Mutating an antibody against a GntR family regulator

Our target was a DNA-binding transcriptional regulator of the GntR family, from Actinomycetota. The site was a surface of helices and loops near the beginning of its sequence, with both charged and hydrophobic side chains.

The target sequence: MPATPIYQQIMADIRTKIANGDLKPGDKLPSISELTVAYNCSAEPVKMAIRMLNTLGELQGHQGRGVYVPTGSAPRSRPQAM

The starting antibody Fv: VH: EVKLLESGPGLVQPSQTLSLTCTVSGFSLETHGVSWVRQPPGKGLEWIAAIFIGGNKSYNSALKSRLSINRDTSKSQVFLKMNSLQTEDTAIYFCTRAFFAPSIDYWGPGTMVTVSS VL: DIQMTQSPPSLSASLGDKVTITCQASQDIDDRLAWYQQKPGKAPRQLIRYADELSLGTPSRFSGSGSGRDFSFSISNVASEDIASYYCLQYHHLSTFGAGTKLEIK

Co-folded model of the target and the binder:
């Protein structure tokens, strides 16, 4: 039986942490570098997992700010002054 | 419920090897890392080592030559060994859960290790 | 390695005071800083992660701020149950605790 690809293991782990509340809406994910250390893998499976979760709407990438758990709002860097 | 429980010898003599076991429940070693932190009596906290969900290990640079961390994921156990004990290694040793990398979210109650002749 | 300079080493406060503890990193750690409370004879518990995010069960009178190298932790309306030692932890590269701050109520 072939082993589950590393990127799928990373996806499953992040989903579990969101479901358990270990990652809350609006939380910033660790960097690619931090995740490669945690999962003991190269950068490519980490990037793949994040890209797939972003495509599914389960994570949000924001230019210049990192990757976040969605809140239903767009936390881009310059909200209009309120 | 997340729990971590340390077990070890209590009293050891200088130059001997310390062996500590952390038994975890309420989470899998395949989904969270474990680290060790120690605290000499009356002093501050010192991070010692971690083993991550993928099996990668990291060690406090000053202690690295004397440390070994390992795990048995099927038994939900993490093991710490420290060689060449000195009296300065007397401390409470805590087993902790790592939240991504070495950020610590849960602590065991700790186990006292006394290094004395 | 990253050193953490925590100050002050001890603090004496009256009930209802606001107190502030600081940690300075020897290099940029982004927001990878957590704060821990340790009551006498007990294991520490996490109060704050990512510099300013309250961990589950942390009262709102606790707060954190900072990024880069300079971080602050504050307790507003200090209560008798806040008697403890407080530690910062950087987790950007390996992990390093600050030396701790002992809070006493006078």

None of these antibodies was made or tested, and all structures and binding effects were predicted. Numbering ran sequentially along each chain. I'll label antibody residues heavy-chain or light-chain, so unlabelled residues are the target's. Each mutant was built on, and compared with, the best design so far, which I'll call the working design.

We began with heavy-chain Thr31Gly in CDR-H1, where the threonine's backbone hydrogen-bonded to target Lys17. The thing to note was a large improvement in predicted affinity, and this became the working design. Glycine kept that bond, while heavy-chain Gly54 lost one to Asn40. The contacts didn't explain the gain, though glycine may have let the loop sit more comfortably.

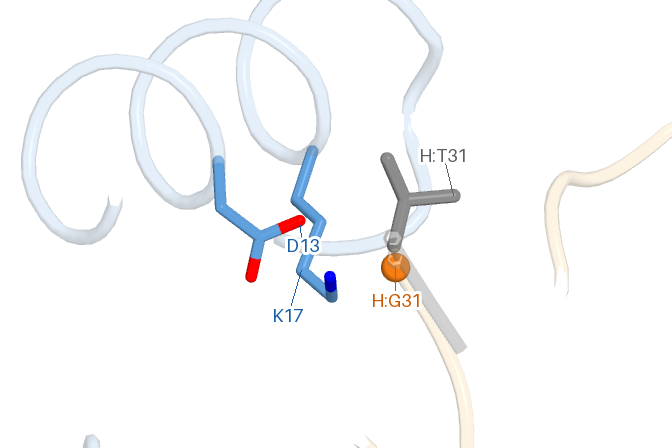
Heavy-chain Thr31Gly near Asp13 and Lys17, with the old side chain gray, the new residue orange and the target's residues blue. Throughout, dashed lines are the polar contacts of just the one model drawn; the description keeps to bonds found in a majority of the models.

Next came heavy-chain Gly54Lys in CDR-H2, where glycine shared a backbone-to-backbone hydrogen bond with Ala38. This mutant showed reduced predicted binding and was set aside. Lysine hydrogen-bonded to Gln9 and lay against Tyr39, but heavy-chain Ile53 lost its own backbone bond to Ala38. In this setting, the new contacts apparently didn't repay the loss of backbone pairing.

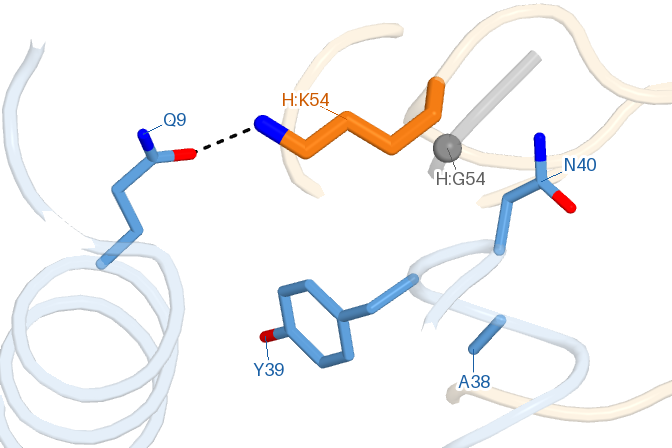
Heavy-chain Gly54Lys with target Gln9, Ala38, Tyr39 and Asn40.

Then came heavy-chain Glu30Thr + heavy-chain Lys57Thr + light-chain Arg32Lys. Only the arginine, in CDR-L1, had steady contacts, forming a salt bridge with Glu34 while sitting near the positive Lys28. Now, when it came to this mutant, predicted binding got better, and all three mutations were kept. The new lysine rested against Glu34, heavy-chain Thr30 grazed Gln9 and Asp13, and light-chain Tyr50 gained a hydrogen bond to Glu34. Less repulsion from Lys28 may have contributed.

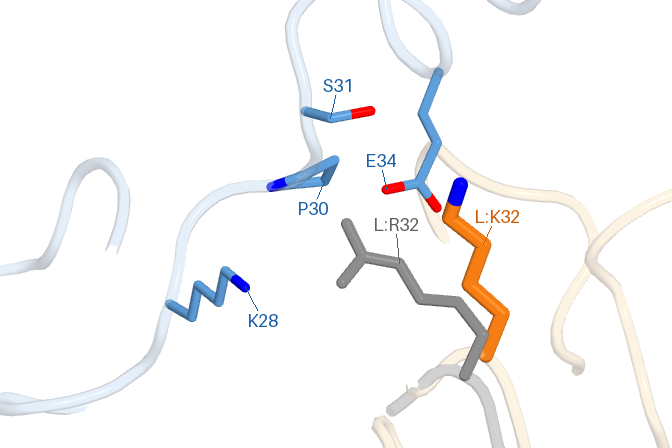
Light-chain Arg32Lys with target Lys28, Pro30, Ser31 and Glu34.

In heavy-chain Phe99Tyr + light-chain Arg49Trp, the CDR-H3 phenylalanine had touched Lys17, Asp22 and Leu23. The framework arginine had formed a salt bridge with Asp27 and a hydrogen bond to the Asp22 backbone. The computed result was much weaker binding, so neither stayed. Tyrosine held only Leu23, and tryptophan merely brushed Asp27 and Lys28. Removing a positive charge beside two aspartates was a plausible cost.

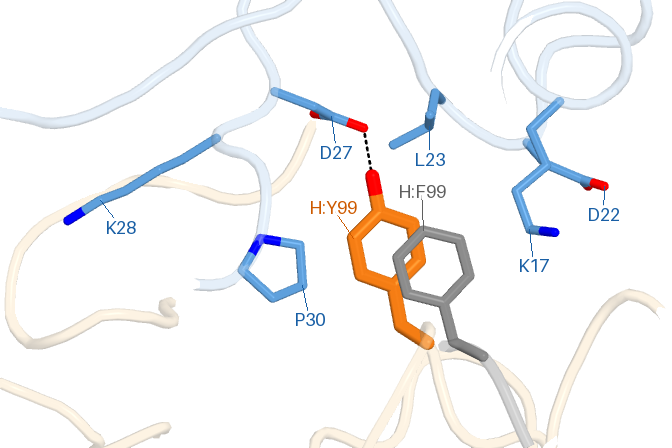
Heavy-chain Phe99Tyr among target Lys17, Asp22, Leu23 and Pro30.

Heavy-chain Gly54Lys + heavy-chain Asp105Glu + light-chain Leu33Val changed the glycine bonded to Ala38, an aspartate near the like-charged Asp22, and a leucine without steady contact. With these in place, predicted binding fell, and the working design stood. Lysine again traded backbone pairing for Gln9 and Tyr39, and heavy-chain Arg97 lost its salt bridge to Asp22. Either loss could have mattered.

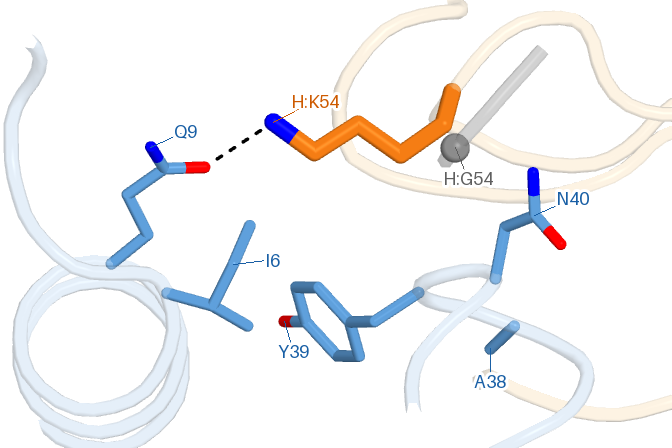
Heavy-chain Gly54Lys with target Ile6, Gln9 and Ala38 through Asn40.

Heavy-chain Phe52Gln + Ala101Pro replaced a CDR-H2 ring lying on Val37 and Ala38 and a CDR-H3 alanine just reaching Glu34. One would have expected this mutant, from the prediction, to bind more weakly than the working design, and it was dropped. Proline met Pro30, but glutamine hardly touched the ring's former partners, probably a poor polar substitute on that hydrophobic surface.

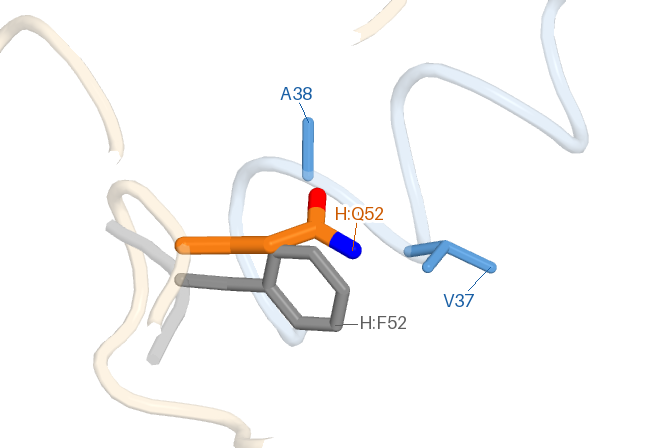
Heavy-chain Phe52Gln beside target Val37 and Ala38.

Heavy-chain Gly31Ser + light-chain Asp31Ser + light-chain Arg49Tyr altered the glycine bonded to Lys17 and the salt-bridge partners of Lys28 and Asp27. Of note here, predicted affinity weakened greatly, and nothing was kept. The antibody could not be placed on the target with confidence, so the removal of two charge pairs was only a suspected cause.

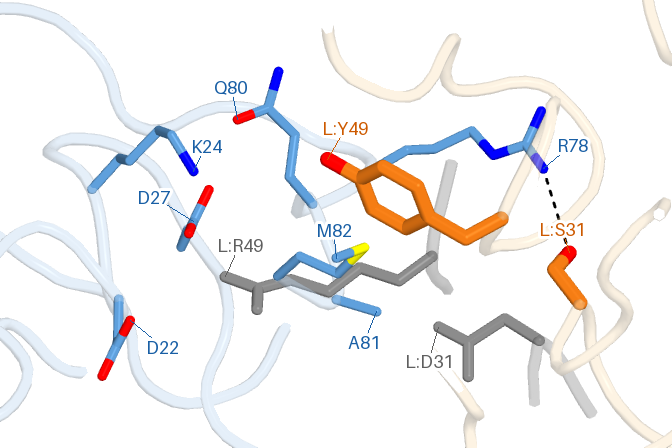
Light-chain Arg49Tyr + Asp31Ser, with target residues including Asp22, Lys24, Asp27 and Arg78.

Heavy-chain Ser58Ala + Ile104Leu changed residues in CDR-H2 and CDR-H3 that had no steady target contact. The mutant showed improved predicted binding and became the working design. Neither new residue engaged the target, but heavy-chain Phe100 gained contact with Ala38, and light-chain Lys32 formed a salt bridge with Glu34. The effect was presumably indirect, through loop positioning.

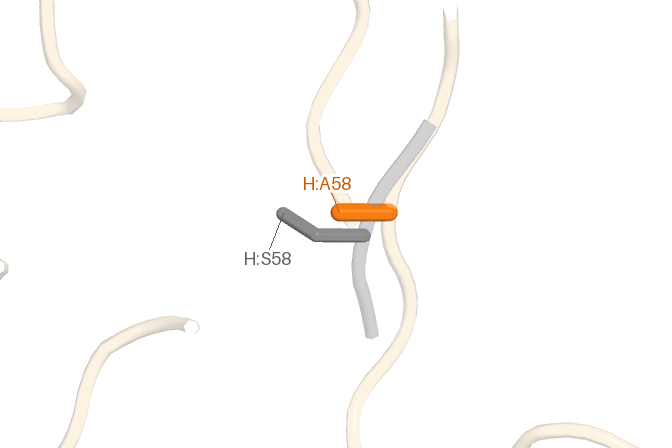
Heavy-chain Ser58Ala, with no target residue near enough to draw.

Heavy-chain Gly31Thr + heavy-chain Phe99Tyr + light-chain Arg49Asn involved the glycine at Lys17, the ring on Asp22 and Leu23, and the arginine paired with Asp27. When it came to this combination, predicted binding got far worse, and it was discarded. No reliable arrangement of the complex emerged. Restoring the threonine undid an earlier gain, and losing the arginine may have added to the cost.

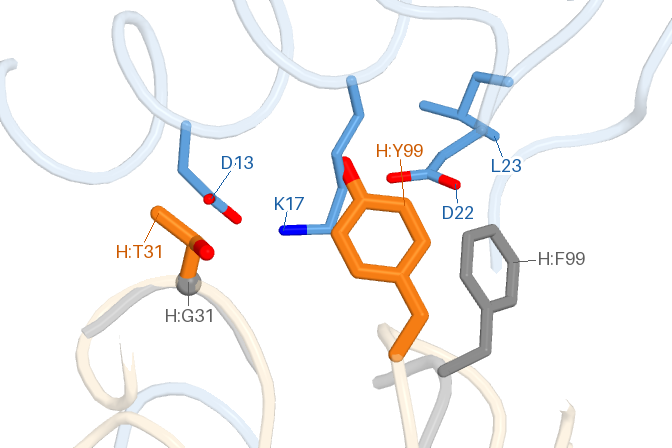
Heavy-chain Phe99Tyr + Gly31Thr, overlaid on the earlier design's pose, with target Asp13, Lys17, Asp22 and Leu23.

Heavy-chain Ala98Asn + Phe99Tyr + Pro102Phe lay entirely in CDR-H3. Of the old residues, only the phenylalanine had steady partners, Asp22 and Leu23. The computation gave tighter binding, and all three were carried forward. Tyrosine settled on Pro30, heavy-chain Phe102 covered Val37, and heavy-chain Ala101 gained Glu34 and Val37. Broader packing probably helped. It also suggested that the two earlier mutants carrying this tyrosine had suffered from their other mutations.

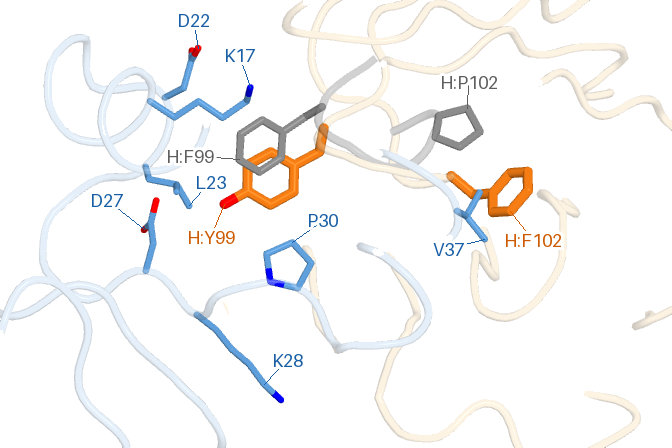
Heavy-chain Phe99Tyr + Pro102Phe with target Asp22, Leu23, Pro30 and Val37.

Heavy-chain Gly54Lys + heavy-chain Ser103Asn + light-chain His93Ser changed the glycine bonded to Ala38 and two residues without steady contacts. With these in place, predicted binding rose, giving a new working design. The backbone pairing went as before, but lysine now touched Asn40 as well as Gln9 and Tyr39, and heavy-chain Tyr99 gained Leu23 and a hydrogen bond to the Lys28 backbone. The remodelled CDR-H3 may have made lysine acceptable, or its companion mutations may have supplied the gain.

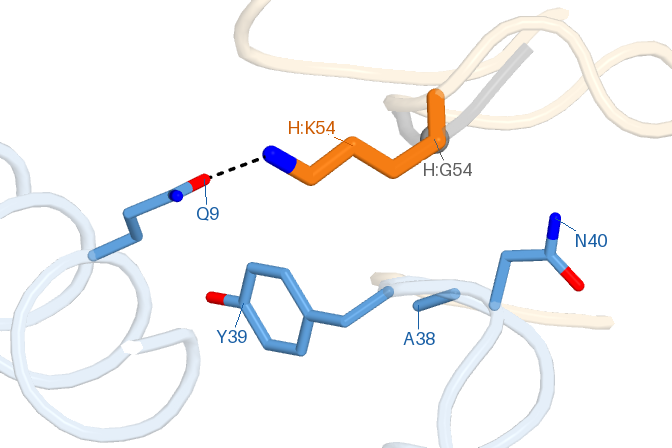
Heavy-chain Gly54Lys beside target Gln9, Ala38, Tyr39 and Asn40.

Heavy-chain Lys54Ile + heavy-chain Phe102Tyr + light-chain Tyr91Phe replaced that lysine, the ring on Val37, and a CDR-L3 tyrosine against Glu34. This mutant was expected to bind more weakly than the working design and wasn't kept. Isoleucine retained only Asn40, the Val37 contact survived, and light-chain Phe91 scarcely reached Glu34. Stripping polar groups from beside Gln9 and Glu34 was a likely cost.

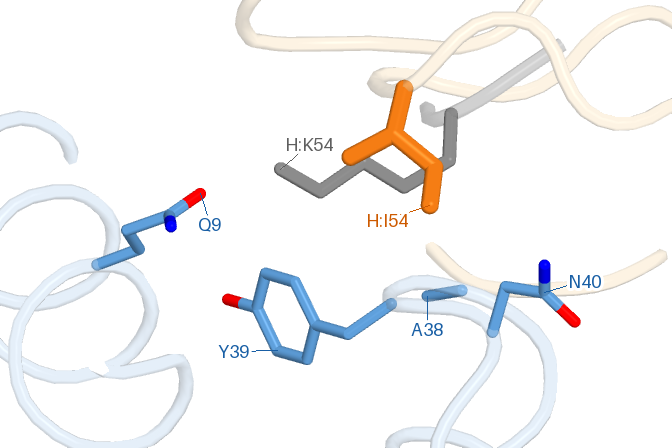
Heavy-chain Lys54Ile with target Gln9, Ala38, Tyr39 and Asn40.

Then came heavy-chain Asn56Glu + heavy-chain Phe100Asp + light-chain Asp31Glu. The asparagine had bonded to the Val37 backbone, and the light-chain aspartate had paired with Lys28. The CDR-H3 phenylalanine had nestled among Lys17, Leu23, Pro30, Leu35, Ala38 and Tyr39. The point to note was a steep loss of predicted affinity, so the working design stayed. The modelled complex was too uncertain to read, but burying a carboxylate in that largely hydrophobic pocket would probably have been costly.

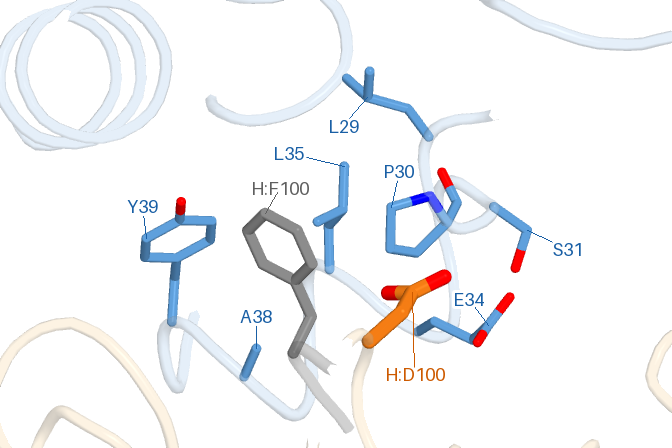
Heavy-chain Phe100Asp, overlaid on the earlier design's pose, with target Pro30, Leu35, Ala38 and Tyr39.

Heavy-chain Ile53Glu + Asn56Arg + Phe100Trp changed the same asparagine and pocket ring, plus an isoleucine resting on Ala38 and Tyr39. This mutant showed sharply reduced predicted binding and was dropped. Arginine hydrogen-bonded to Asn40 instead of Val37, glutamate kept only Ala38, and tryptophan missed Leu23, Ala38 and Tyr39. The larger ring perhaps fitted poorly, though the two new charges could also have hurt.

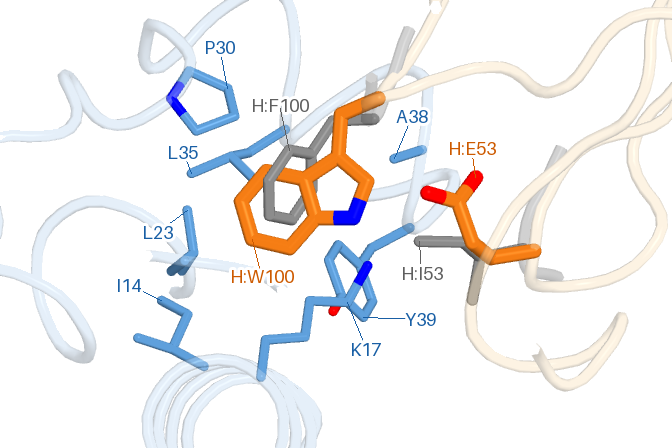
Heavy-chain Phe100Trp + Ile53Glu with target Lys17, Leu23, Pro30, Leu35, Ala38 and Tyr39.

Heavy-chain Asn56Gln + Phe100His + Phe102Tyr again altered the pocket ring, along with two residues contacting Val37. Computed binding was much weaker, and none was retained. Glutamine bonded to the Val37 and Ala38 backbones, and tyrosine stayed on Val37. Histidine hydrogen-bonded to Lys17 but lost Leu23 and Tyr39, suggesting that a polar bond couldn't replace hydrophobic filling.

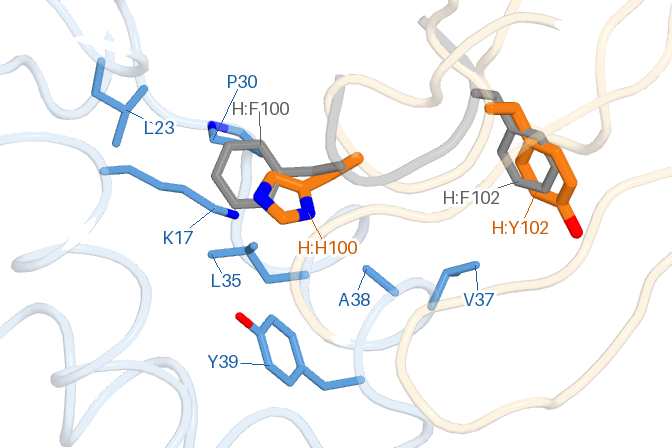
Heavy-chain Phe100His + Phe102Tyr with target Lys17, Leu23, Pro30, Val37 and Tyr39.

Heavy-chain Ile53Val + heavy-chain Lys54Tyr + light-chain Asp31Val replaced two residues against Tyr39 and the aspartate paired with Lys28. With these in place, predicted binding fell a long way, and the mutant was set aside. Tyrosine preserved the Gln9 and Tyr39 contacts, but heavy-chain Val53 only skimmed Ala38, and light-chain Val31 had no steady partner. Thinner packing and the missing salt bridge probably both counted.

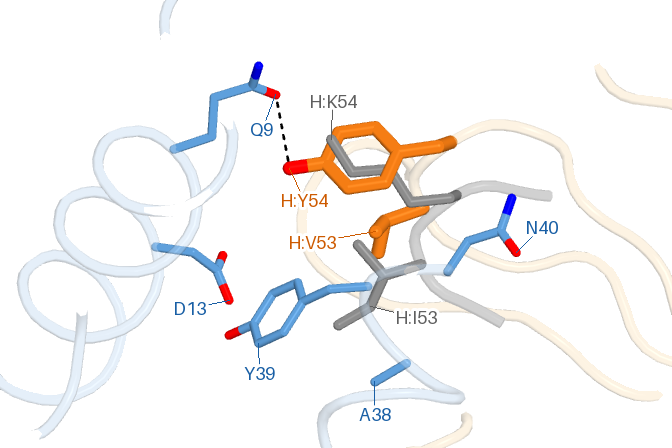
Heavy-chain Lys54Tyr + Ile53Val with target Gln9, Asp13 and Ala38 through Asn40.

Heavy-chain Phe100Met + light-chain Lys32Ser changed the pocket ring and a lysine that touched Glu34 and hydrogen-bonded to target Ser31 and Ser33. The expectation for this mutant was weaker binding than the working design, which was retained. Methionine reached only Lys17, Leu23 and Pro30, and serine made neither hydrogen bond. The flexible methionine seemed to fill only part of the pocket, and serine was probably too short.

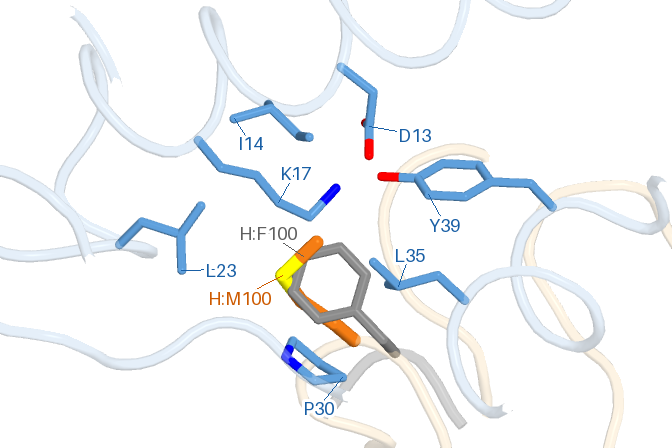
Heavy-chain Phe100Met with target Lys17, Leu23, Pro30, Leu35 and Tyr39.

So the best design carried heavy-chain Glu30Thr + Thr31Gly + Gly54Lys + Lys57Thr + Ser58Ala + Ala98Asn + Phe99Tyr + Pro102Phe + Ser103Asn + Ile104Leu and light-chain Arg32Lys + His93Ser. It was predicted to bind far better than the starting antibody, with a confidently modelled interface.

Its sequence: VH: EVKLLESGPGLVQPSQTLSLTCTVSGFSLTGHGVSWVRQPPGKGLEWIAAIFIKGNTAYNSALKSRLSINRDTSKSQVFLKMNSLQTEDTAIYFCTRNYFAFNLDYWGPGTMVTVSS VL: DIQMTQSPPSLSASLGDKVTITCQASQDIDDKLAWYQQKPGKAPRQLIRYADELSLGTPSRFSGSGSGRDFSFSISNVASEDIASYYCLQYHSLSTFGAGTKLEIK

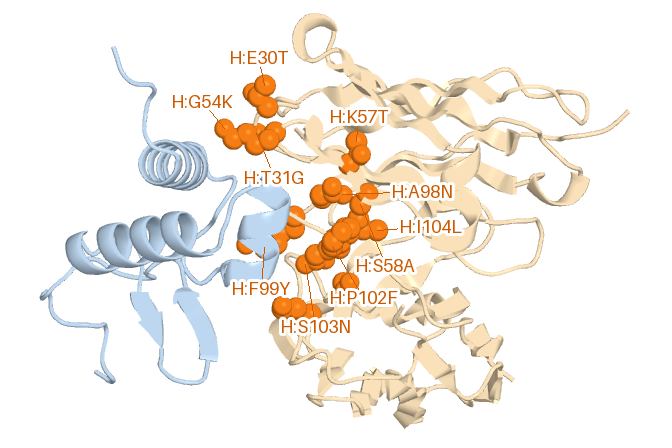
The final complex, with the target pale blue, the antibody pale orange and the changed side chains as orange spheres.

What did this target want? At the centre, the predictions favored heavy-chain Phe100 in the pocket lined by Leu23, Pro30, Leu35 and Tyr39. Around it they favored hydrophobic heavy-chain Phe52, Ile53 and Phe102 over Val37 through Tyr39, and heavy-chain Tyr99 on Leu23 and Pro30. At the rim they favored complementary charges, with heavy-chain Arg97 facing Asp22, light-chain Arg49 facing Asp27 and light-chain Asp31 facing Lys28, plus hydrogen bonds from heavy-chain Asn56 and light-chain Lys32. Heavy-chain Gly31 was the only gain traced to a single mutation, while heavy-chain Lys54 was favored only in one combination.

The predictions went against every mutant that replaced heavy-chain Phe100, heavy-chain Ile53, heavy-chain Asn56, light-chain Asp31 or light-chain Arg49, although those mutations always came with others. The course they favored was to keep the core snug and nonpolar, and to avoid breaking the salt bridges around it.